The binder covered a leucine-rich surface of bacterial ribosome-binding factor A, formed by a helix near the N terminus, a helix near the C terminus and the adjoining strands and loops. Charged side chains bordered this surface, which continued into the target's C-terminal tail. The binder was a 65-residue miniprotein with two helices.

Target sequence: MVTGGGKRATRVAELLREQIALILLHKSHDPRLKGLTVTGVEMSPDLKQARVFYLLREGADGEQVRTALKKALGFIKQELAREHLLRVMPEFFFLPDTGLDKAARLEELLHSLEVPESEKEPKG

Starting binder sequence: SLEERYERLKRMAESTLRQERRIARRAYRRGEEPSERVIMRIATLENVLILIDGILRELRRARNQ

A model of the two together, with the target as the first chain:
Amino acid sequence: MVTGGGKRATRVAELLREQIALILLHKSHDPRLKGLTVTGVEMSPDLKQARVFYLLREGADGEQVRTALKKALGFIKQELAREHLLRVMPEFFFLPDTGLDKAARLEELLHSLEVPESEKEPKG
Amino acid sequence: SLEERYERLKRMAESTLRQERRIARRAYRRGEEPSERVIMRIATLENVLILIDGILRELRRARNQ
């Protein structure tokens, strides 16, 4: 953390996205959350609020997922606290990823998933 | 166009998925399990590809009408 609030908020958002995705994949037992894709996190500049954007698989019941996320929020916070990423736990808002920014968020997600150069296999 | 943007995202996701699958396969050849991060990335990329294919189908349908 060398720079001002904008870059810190961006880095925290990236860490939160990854940690929430890992928690949902490996630690959640709710089948309604298994097909969920966390596409991005937006942090307020003061780091007190986190907007978590998600996409549903085709055929998923959006209301069921919303209910499952609401019930899982306490568990997600508990797991995040164990990672010691934050001094103060933000207020979380889970929002379906709709509208004009979906492509941009998917692009940012895909860049965040790029394999480090040292782990790539050489190409022919 | 929006369709072209999603087509580029699809190619990017396919390329990254191939790379992650190679990492996982290499681990299995060594008798190891891939890391939780590699497993999560593969699952995410597979879901993203399904989502993009659905979006492209709708965009193509709308253009044809």

All structures and effects on binding described here were computed, not measured. In the starting model, the binder's first helix followed the target from Ala103 to Glu121. Its second helix ran from target Glu18, Leu22 and Leu25, past Leu113 and Leu106, to Leu55 and Glu58. Each candidate was made from the working design, meaning the best design up to that point, and was compared with it.

Leu9Phe/Glu36His/Ile52Val was predicted to leave the binder holding the target less tightly. Binder Phe9 kept the leucine's contacts with target Glu107 and Leu110 and also reached Leu106, while the backbone of binder His36 formed a hydrogen bond to target His26. Binder Val52 only grazed target Leu106. Along the first helix, however, binder Met12, Thr16 and Gln19 lost their respective contacts with target His111, Leu113 and Lys120. The phenyl ring may have displaced that helix, although the effects of the three substitutions could not be separated.

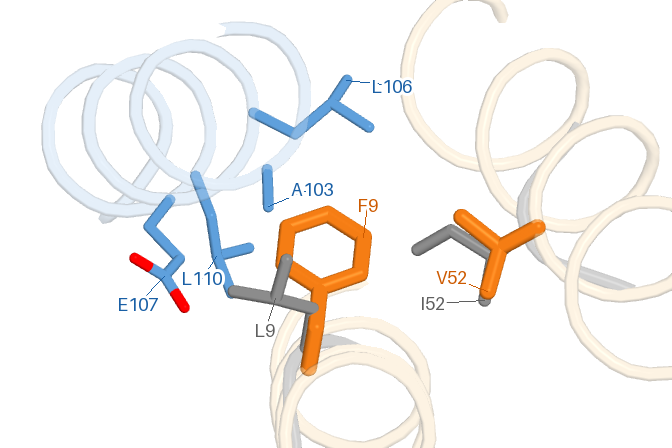
Leu9Phe and Ile52Val are shown near target Ala103, Leu106, Glu107 and Leu110, with old side chains in gray, new ones in orange and target residues in blue. Here and below, any dashes link polar atoms that lie close in one sampled model; the description keeps to bonds found in a majority of the models.

For Val48Ala, the prediction was, in a word, worse. Val48, in the binder's second helix, had rested against target Leu106, whereas alanine only brushed target Leu110. New contacts from binder Thr44 to target Leu109 and from binder Asn47 to target Gly35 did not compensate. Removing two methyl groups probably left a hydrophobic part of the interface underfilled.

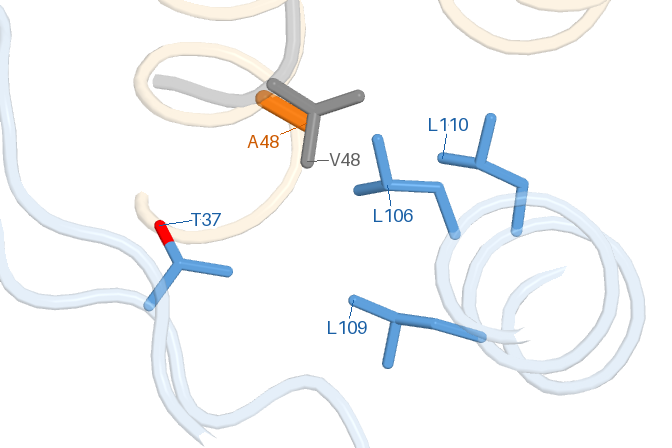
Val48Ala is shown with target Thr37, Leu106, Leu109 and Leu110.

In the Ile23Met/Arg37Tyr/Asn47Leu candidate, the modelled hold on the target was far weaker. Previously, binder Ile23 had touched target Val115, binder Arg37 had formed a salt bridge with target Glu18, and binder Asn47 had lain just beside target Gly35 and Arg57. The candidate could not be placed reliably on the target, so no particular contact could be blamed.

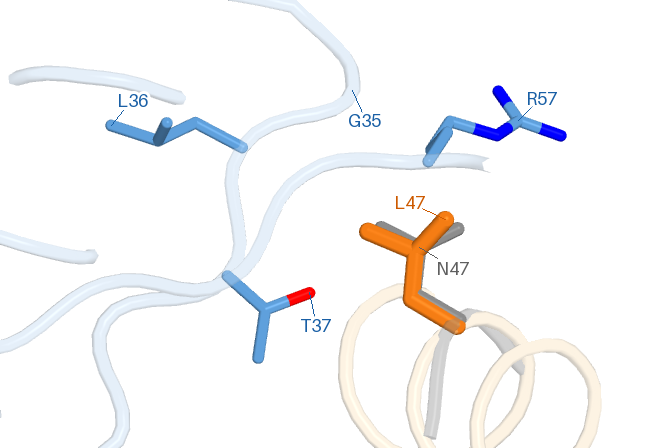
Asn47Leu is overlaid on the earlier design's pose beside target Gly35, Leu36, Thr37 and Arg57.

Following Ala13Lys/Arg26Ile/Glu36Pro, predicted affinity decreased sharply, and no dependable binding arrangement emerged. Lysine put a long, charged chain where binder Ala13 had met target Leu110, and isoleucine could not preserve the salt bridge from binder Arg26 to target Glu121. Proline may have disturbed the second helix where binder Glu36 had skimmed target Leu22 and His26. Any of these could have contributed.

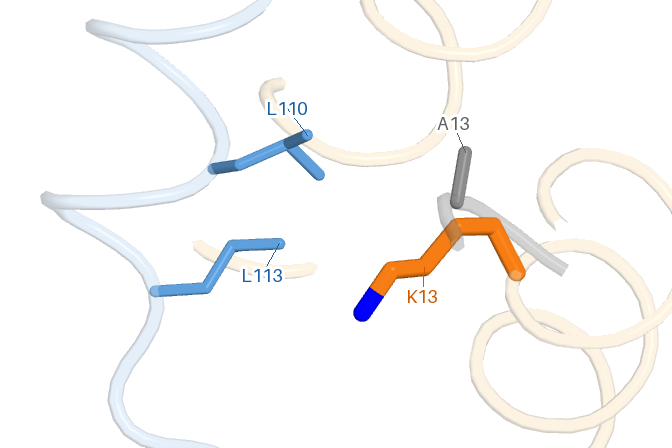
Ala13Lys is shown with target Leu110 and Leu113.

The Leu45Glu candidate's affinity was estimated to be far lower than that of the working design. Binder Glu45 still touched target Leu113, as the leucine had, but now presented a carboxylate to a hydrocarbon side chain. The cost of shielding that charge from water was a likely cause.

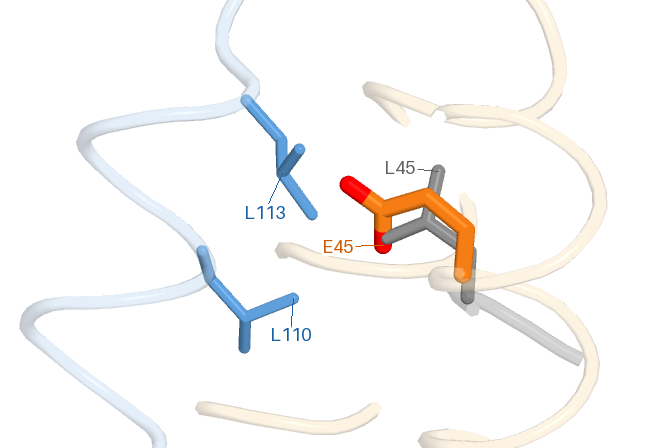
Leu45Glu is shown beside target Leu110 and Leu113.

Computed binding strength for Thr16Ser/Ile39Leu/Leu51Ile was higher than for the working design. Binder Leu51 had contacted target Leu55, whereas the isoleucine extended to target Leu56 and Arg57 as well. Nearby, binder Asn47 gained a hydrogen bond to the backbone of target Gly35, and binder Ile50 settled against target Arg57. Binder Ser16 gave up the threonine's contact with target Leu113, binder Leu39 had no consistent partner, and some contacts with the target's tail disappeared. Closer seating of the second helix may have outweighed those losses, but none of these substitutions was tested alone. All three were carried forward, and this candidate replaced the starting binder as the working design.

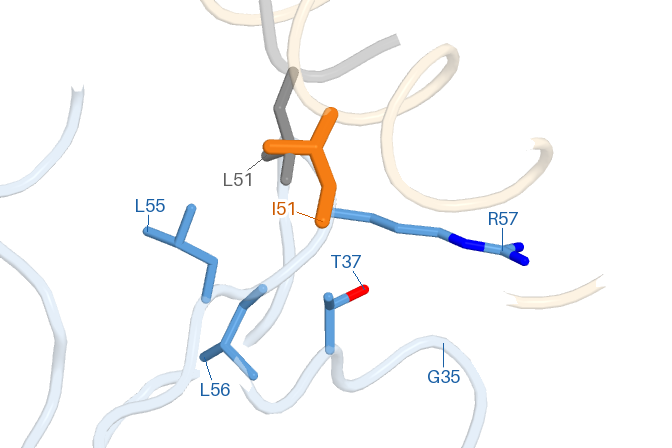
Leu51Ile is shown with target Gly35, Thr37, Leu55, Leu56 and Arg57.

Ala13Arg was predicted to leave the binder attached much less tightly. The methyl group of binder Ala13 had fitted against target Leu110, and with arginine there the binder's position became uncertain. Together with the earlier lysine-containing candidate, this suggested that the site could not accommodate a long, positively charged side chain.

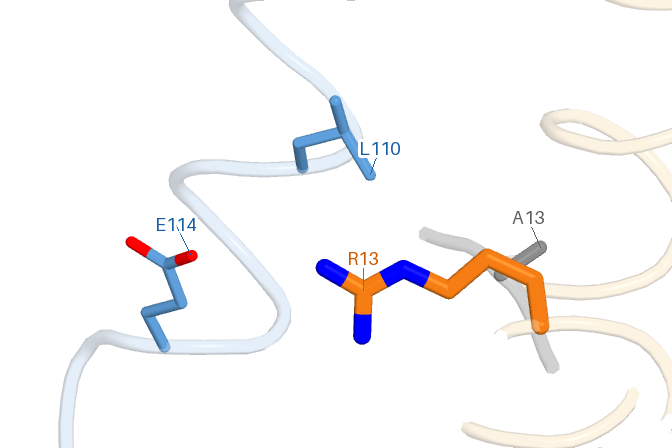
Ala13Arg is shown with target Leu110 and Glu114.

The computed verdict on Gln19Gly/Met40Lys/Gly54Leu was much worse. In the working design, binder Gln19 had no stable target contact, binder Met40 lay against target Glu18 and Leu22, and binder Gly54 scarcely reached target Glu58. The candidate gave no trustworthy complex. A helix-weakening glycine, a charge beside target Leu22 and added bulk at binder position 54 were all possible causes.

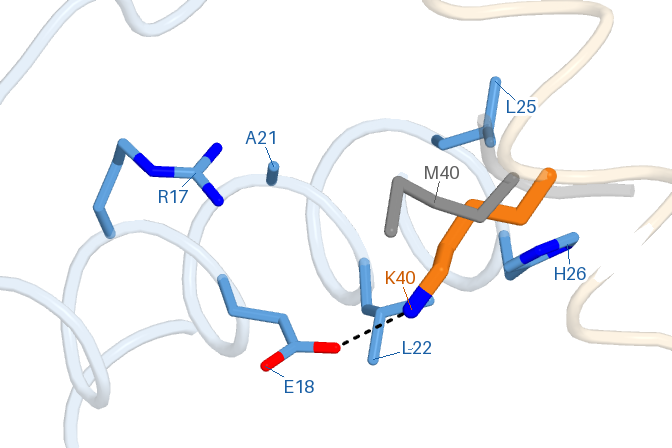
Met40Lys is shown with target Arg17, Glu18, Ala21, Leu22, Leu25 and His26.

With Gly54Ile alone, the predicted grip was far weaker, and the binder had no well-defined position. Since both candidates with a branched residue here fared badly, glycine's lack of a side chain may have allowed the second helix to approach the loop carrying target Glu58.

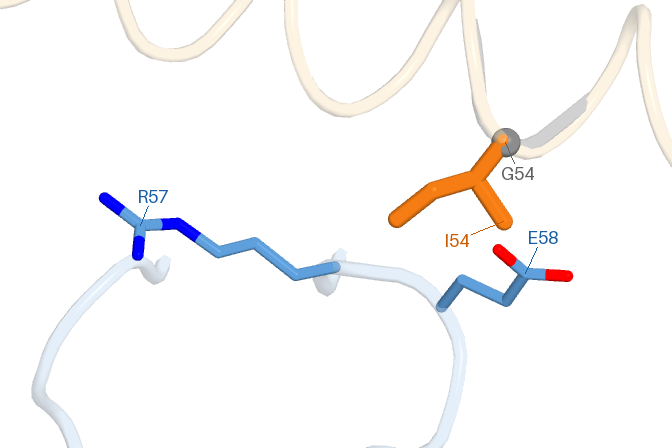
Gly54Ile is overlaid on the earlier design's pose beside target Arg57 and Glu58.

After Ile55Phe, predicted affinity was approximately maintained. Binder Ile55 had touched target Lys102, and the phenyl ring added target Leu55 and Leu106. This wider contact brought no clear advantage, and the substitution was not retained.

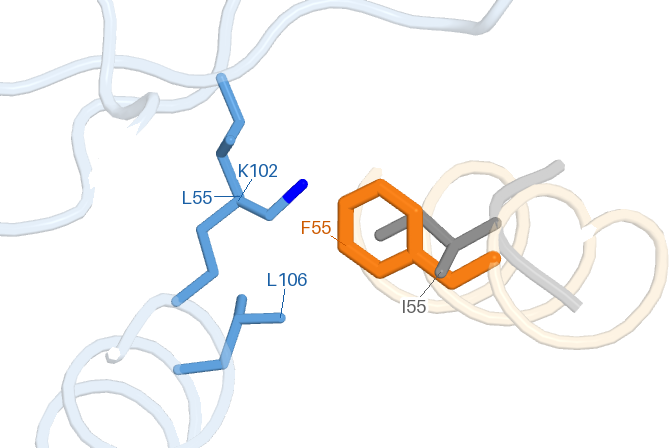
Binder Ile55Phe is shown with target Leu55, Lys102 and Leu106.

The Leu9Ile candidate's affinity was estimated to be far below that of the working design. Binder Leu9 had nestled among target Ala103, Glu107 and Leu110, but its isomer yielded no reliable placement. Isoleucine branches closer to the backbone, so the site probably depended on leucine's shape as well as its hydrophobicity.

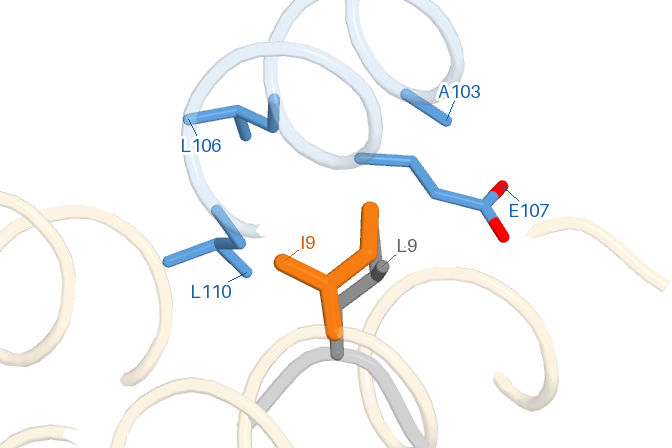
Leu9Ile is overlaid on the earlier design's pose beside target Ala103, Leu106, Glu107 and Leu110.

Modelled binding strength for Arg41Glu seemed level with that of the working design. At this position in the binder's second helix, both side chains lay against target Leu113, presumably through their methylene groups, which would explain why reversing the charge mattered little. The working design kept Arg41.

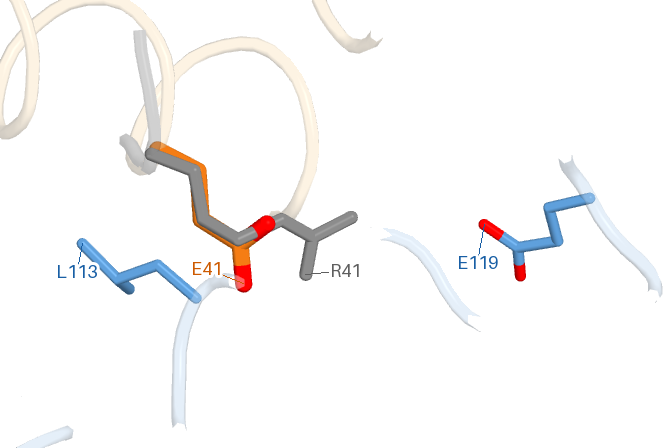
Arg41Glu is shown with target Leu113 and Glu119.

Glu58Val was predicted to leave the binder attached about as tightly. Binder Glu58 had sat near the target's own Glu58, and valine removed this pairing of like charges without finding a lasting contact. The repulsion may have been too weak to matter, and the substitution was not adopted.

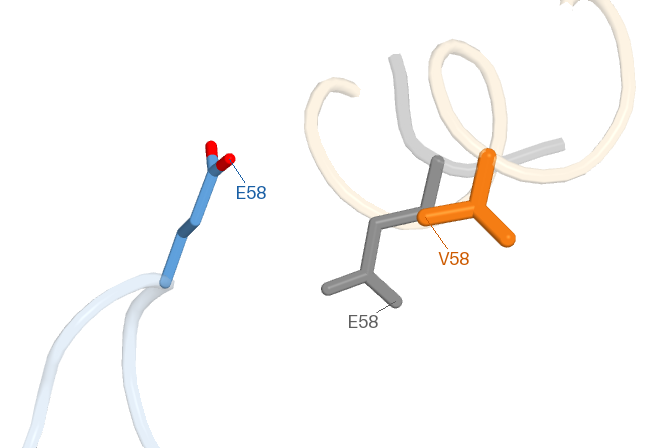
Binder Glu58Val is shown opposite target Glu58.

For Glu20Asn, the prediction was, in a word, better. Glu20, in the binder's first helix, had made only glancing contact with target Leu113 and Val115, whereas the asparagine formed a hydrogen bond to the backbone of target Leu113. An amide can donate a hydrogen bond to a backbone carbonyl and a carboxylate cannot, which offered a likely explanation. Binder Ser16 also gained a hydrogen bond to the same leucine's backbone. Asn20 was carried forward into the working design.

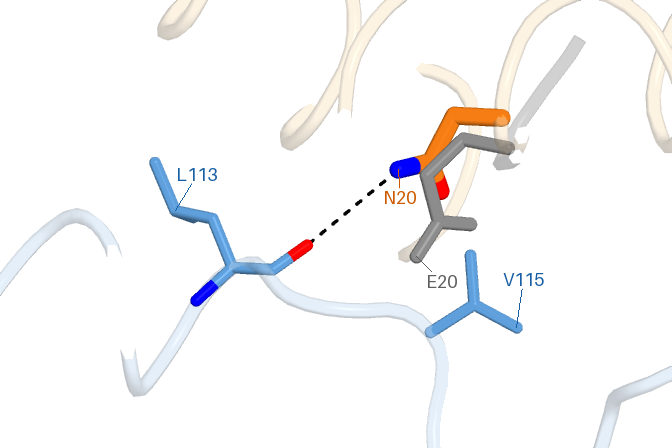
Glu20Asn is shown with target Leu113 and Val115.

In the Arg5Ile candidate, the computed hold on the target was essentially unchanged. Binder Arg5 had contacted target Ala103 and formed a salt bridge with target Glu107, whereas isoleucine hardly reached the alanine. Binder Arg8 took over the bridge, which probably offset the loss. The working design kept Arg5.

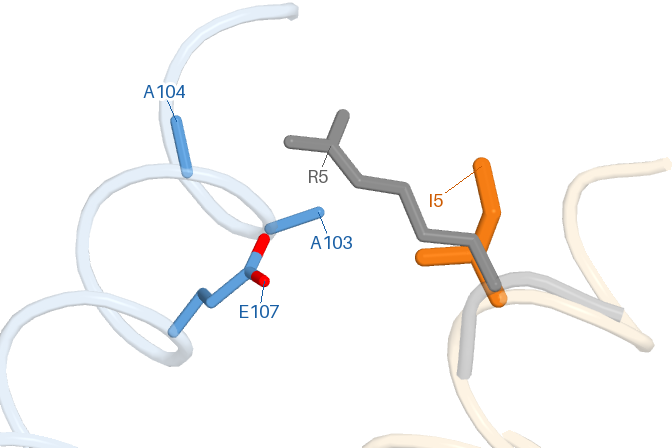
Arg5Ile is shown with target Ala103, Ala104 and Glu107.

Following Leu9Trp/Ile23Trp/Ile51Tyr, predicted affinity fell steeply. Binder Trp9 added contacts with target Ala103 and Leu106, and binder Trp23 spread from target Val115 along the tail to Pro122. Binder Tyr51 kept target Leu55 but exchanged Leu56 for Lys102 and Leu106. Meanwhile, binder Arg5 and Tyr6 no longer rested on target Ala103, and the arginine's salt bridge to target Glu107 broke. Despite their wider reach, the rings may together have pushed the first helix out of place.

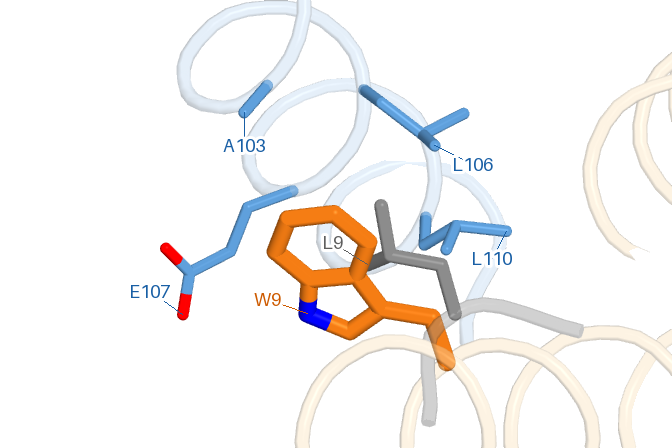
Leu9Trp is shown with target Ala103, Leu106, Glu107 and Leu110.

The Arg37Phe candidate's affinity was estimated to be close to that of the working design. Binder Phe37 lost the salt bridge with target Glu18 but remained against that residue and also reached target Leu22. Hydrophobic contact apparently made up for the ionic one, and the substitution was not kept.

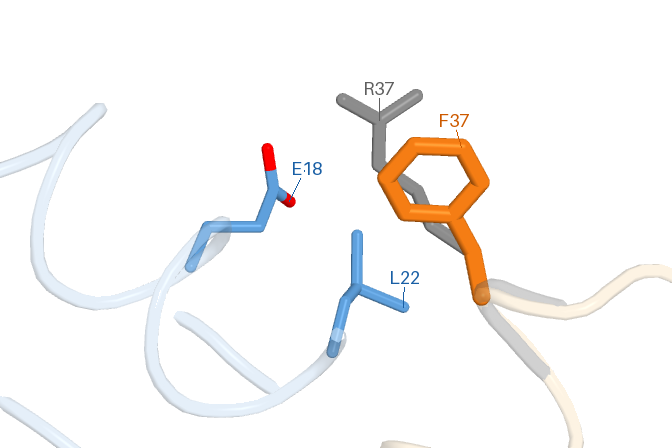
Arg37Phe is shown with target Glu18 and Leu22.

Computed binding strength for Arg5Val seemed level with that of the working design. As with isoleucine, the new side chain only grazed target Ala103, and binder Arg8 paired with target Glu107, again suggesting compensation. The substitution was not adopted.

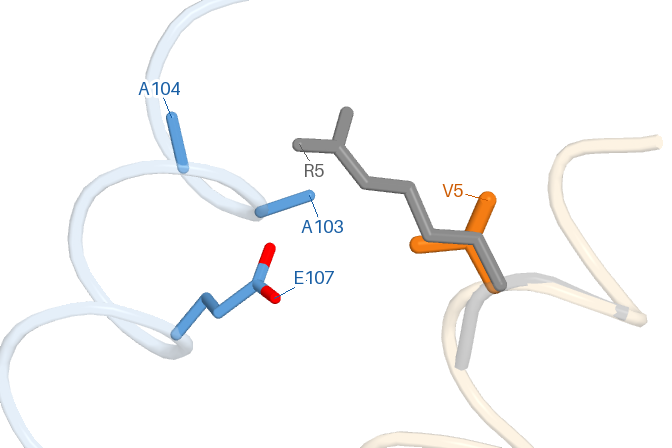
Arg5Val is shown with target Ala103, Ala104 and Glu107.

The best design overall carried Thr16Ser/Glu20Asn/Ile39Leu/Leu51Ile. It was predicted to bind far better than the starting design, and its interface was modelled with confidence.

Final binder sequence: SLEERYERLKRMAESSLRQNRRIARRAYRRGEEPSERVLMRIATLENVLIIIDGILRELRRARNQ

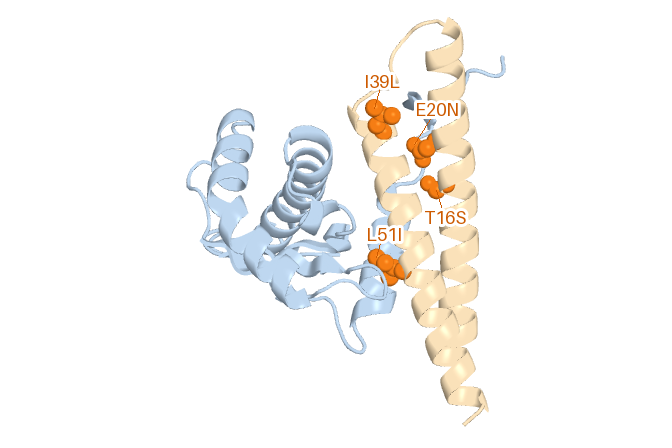
The final complex is shown with the target in pale blue, the binder in pale orange and the side chains that differ from the start as orange spheres.

Against the target's Leu106, Leu110 and Leu113, the predictions favored closely fitted aliphatic side chains: binder Leu9, a small Ala13, Leu45 and Val48. They also favored neutral hydrogen-bonding residues, binder Asn20 accompanied by Ser16, facing the backbone of target Leu113. Near target Leu55 to Glu58, the preferred binder kept Gly54 and carried Ile51, although the latter was never tested alone. Binder positions 5, 37, 41, 55 and 58 accepted the single substitutions tried without clear gain. The predictions argued against a long, positively charged side chain at binder position 13, a negative charge at 45, a smaller residue at 48, isoleucine at 9, bulk at 54, and adding several large aromatic rings at once.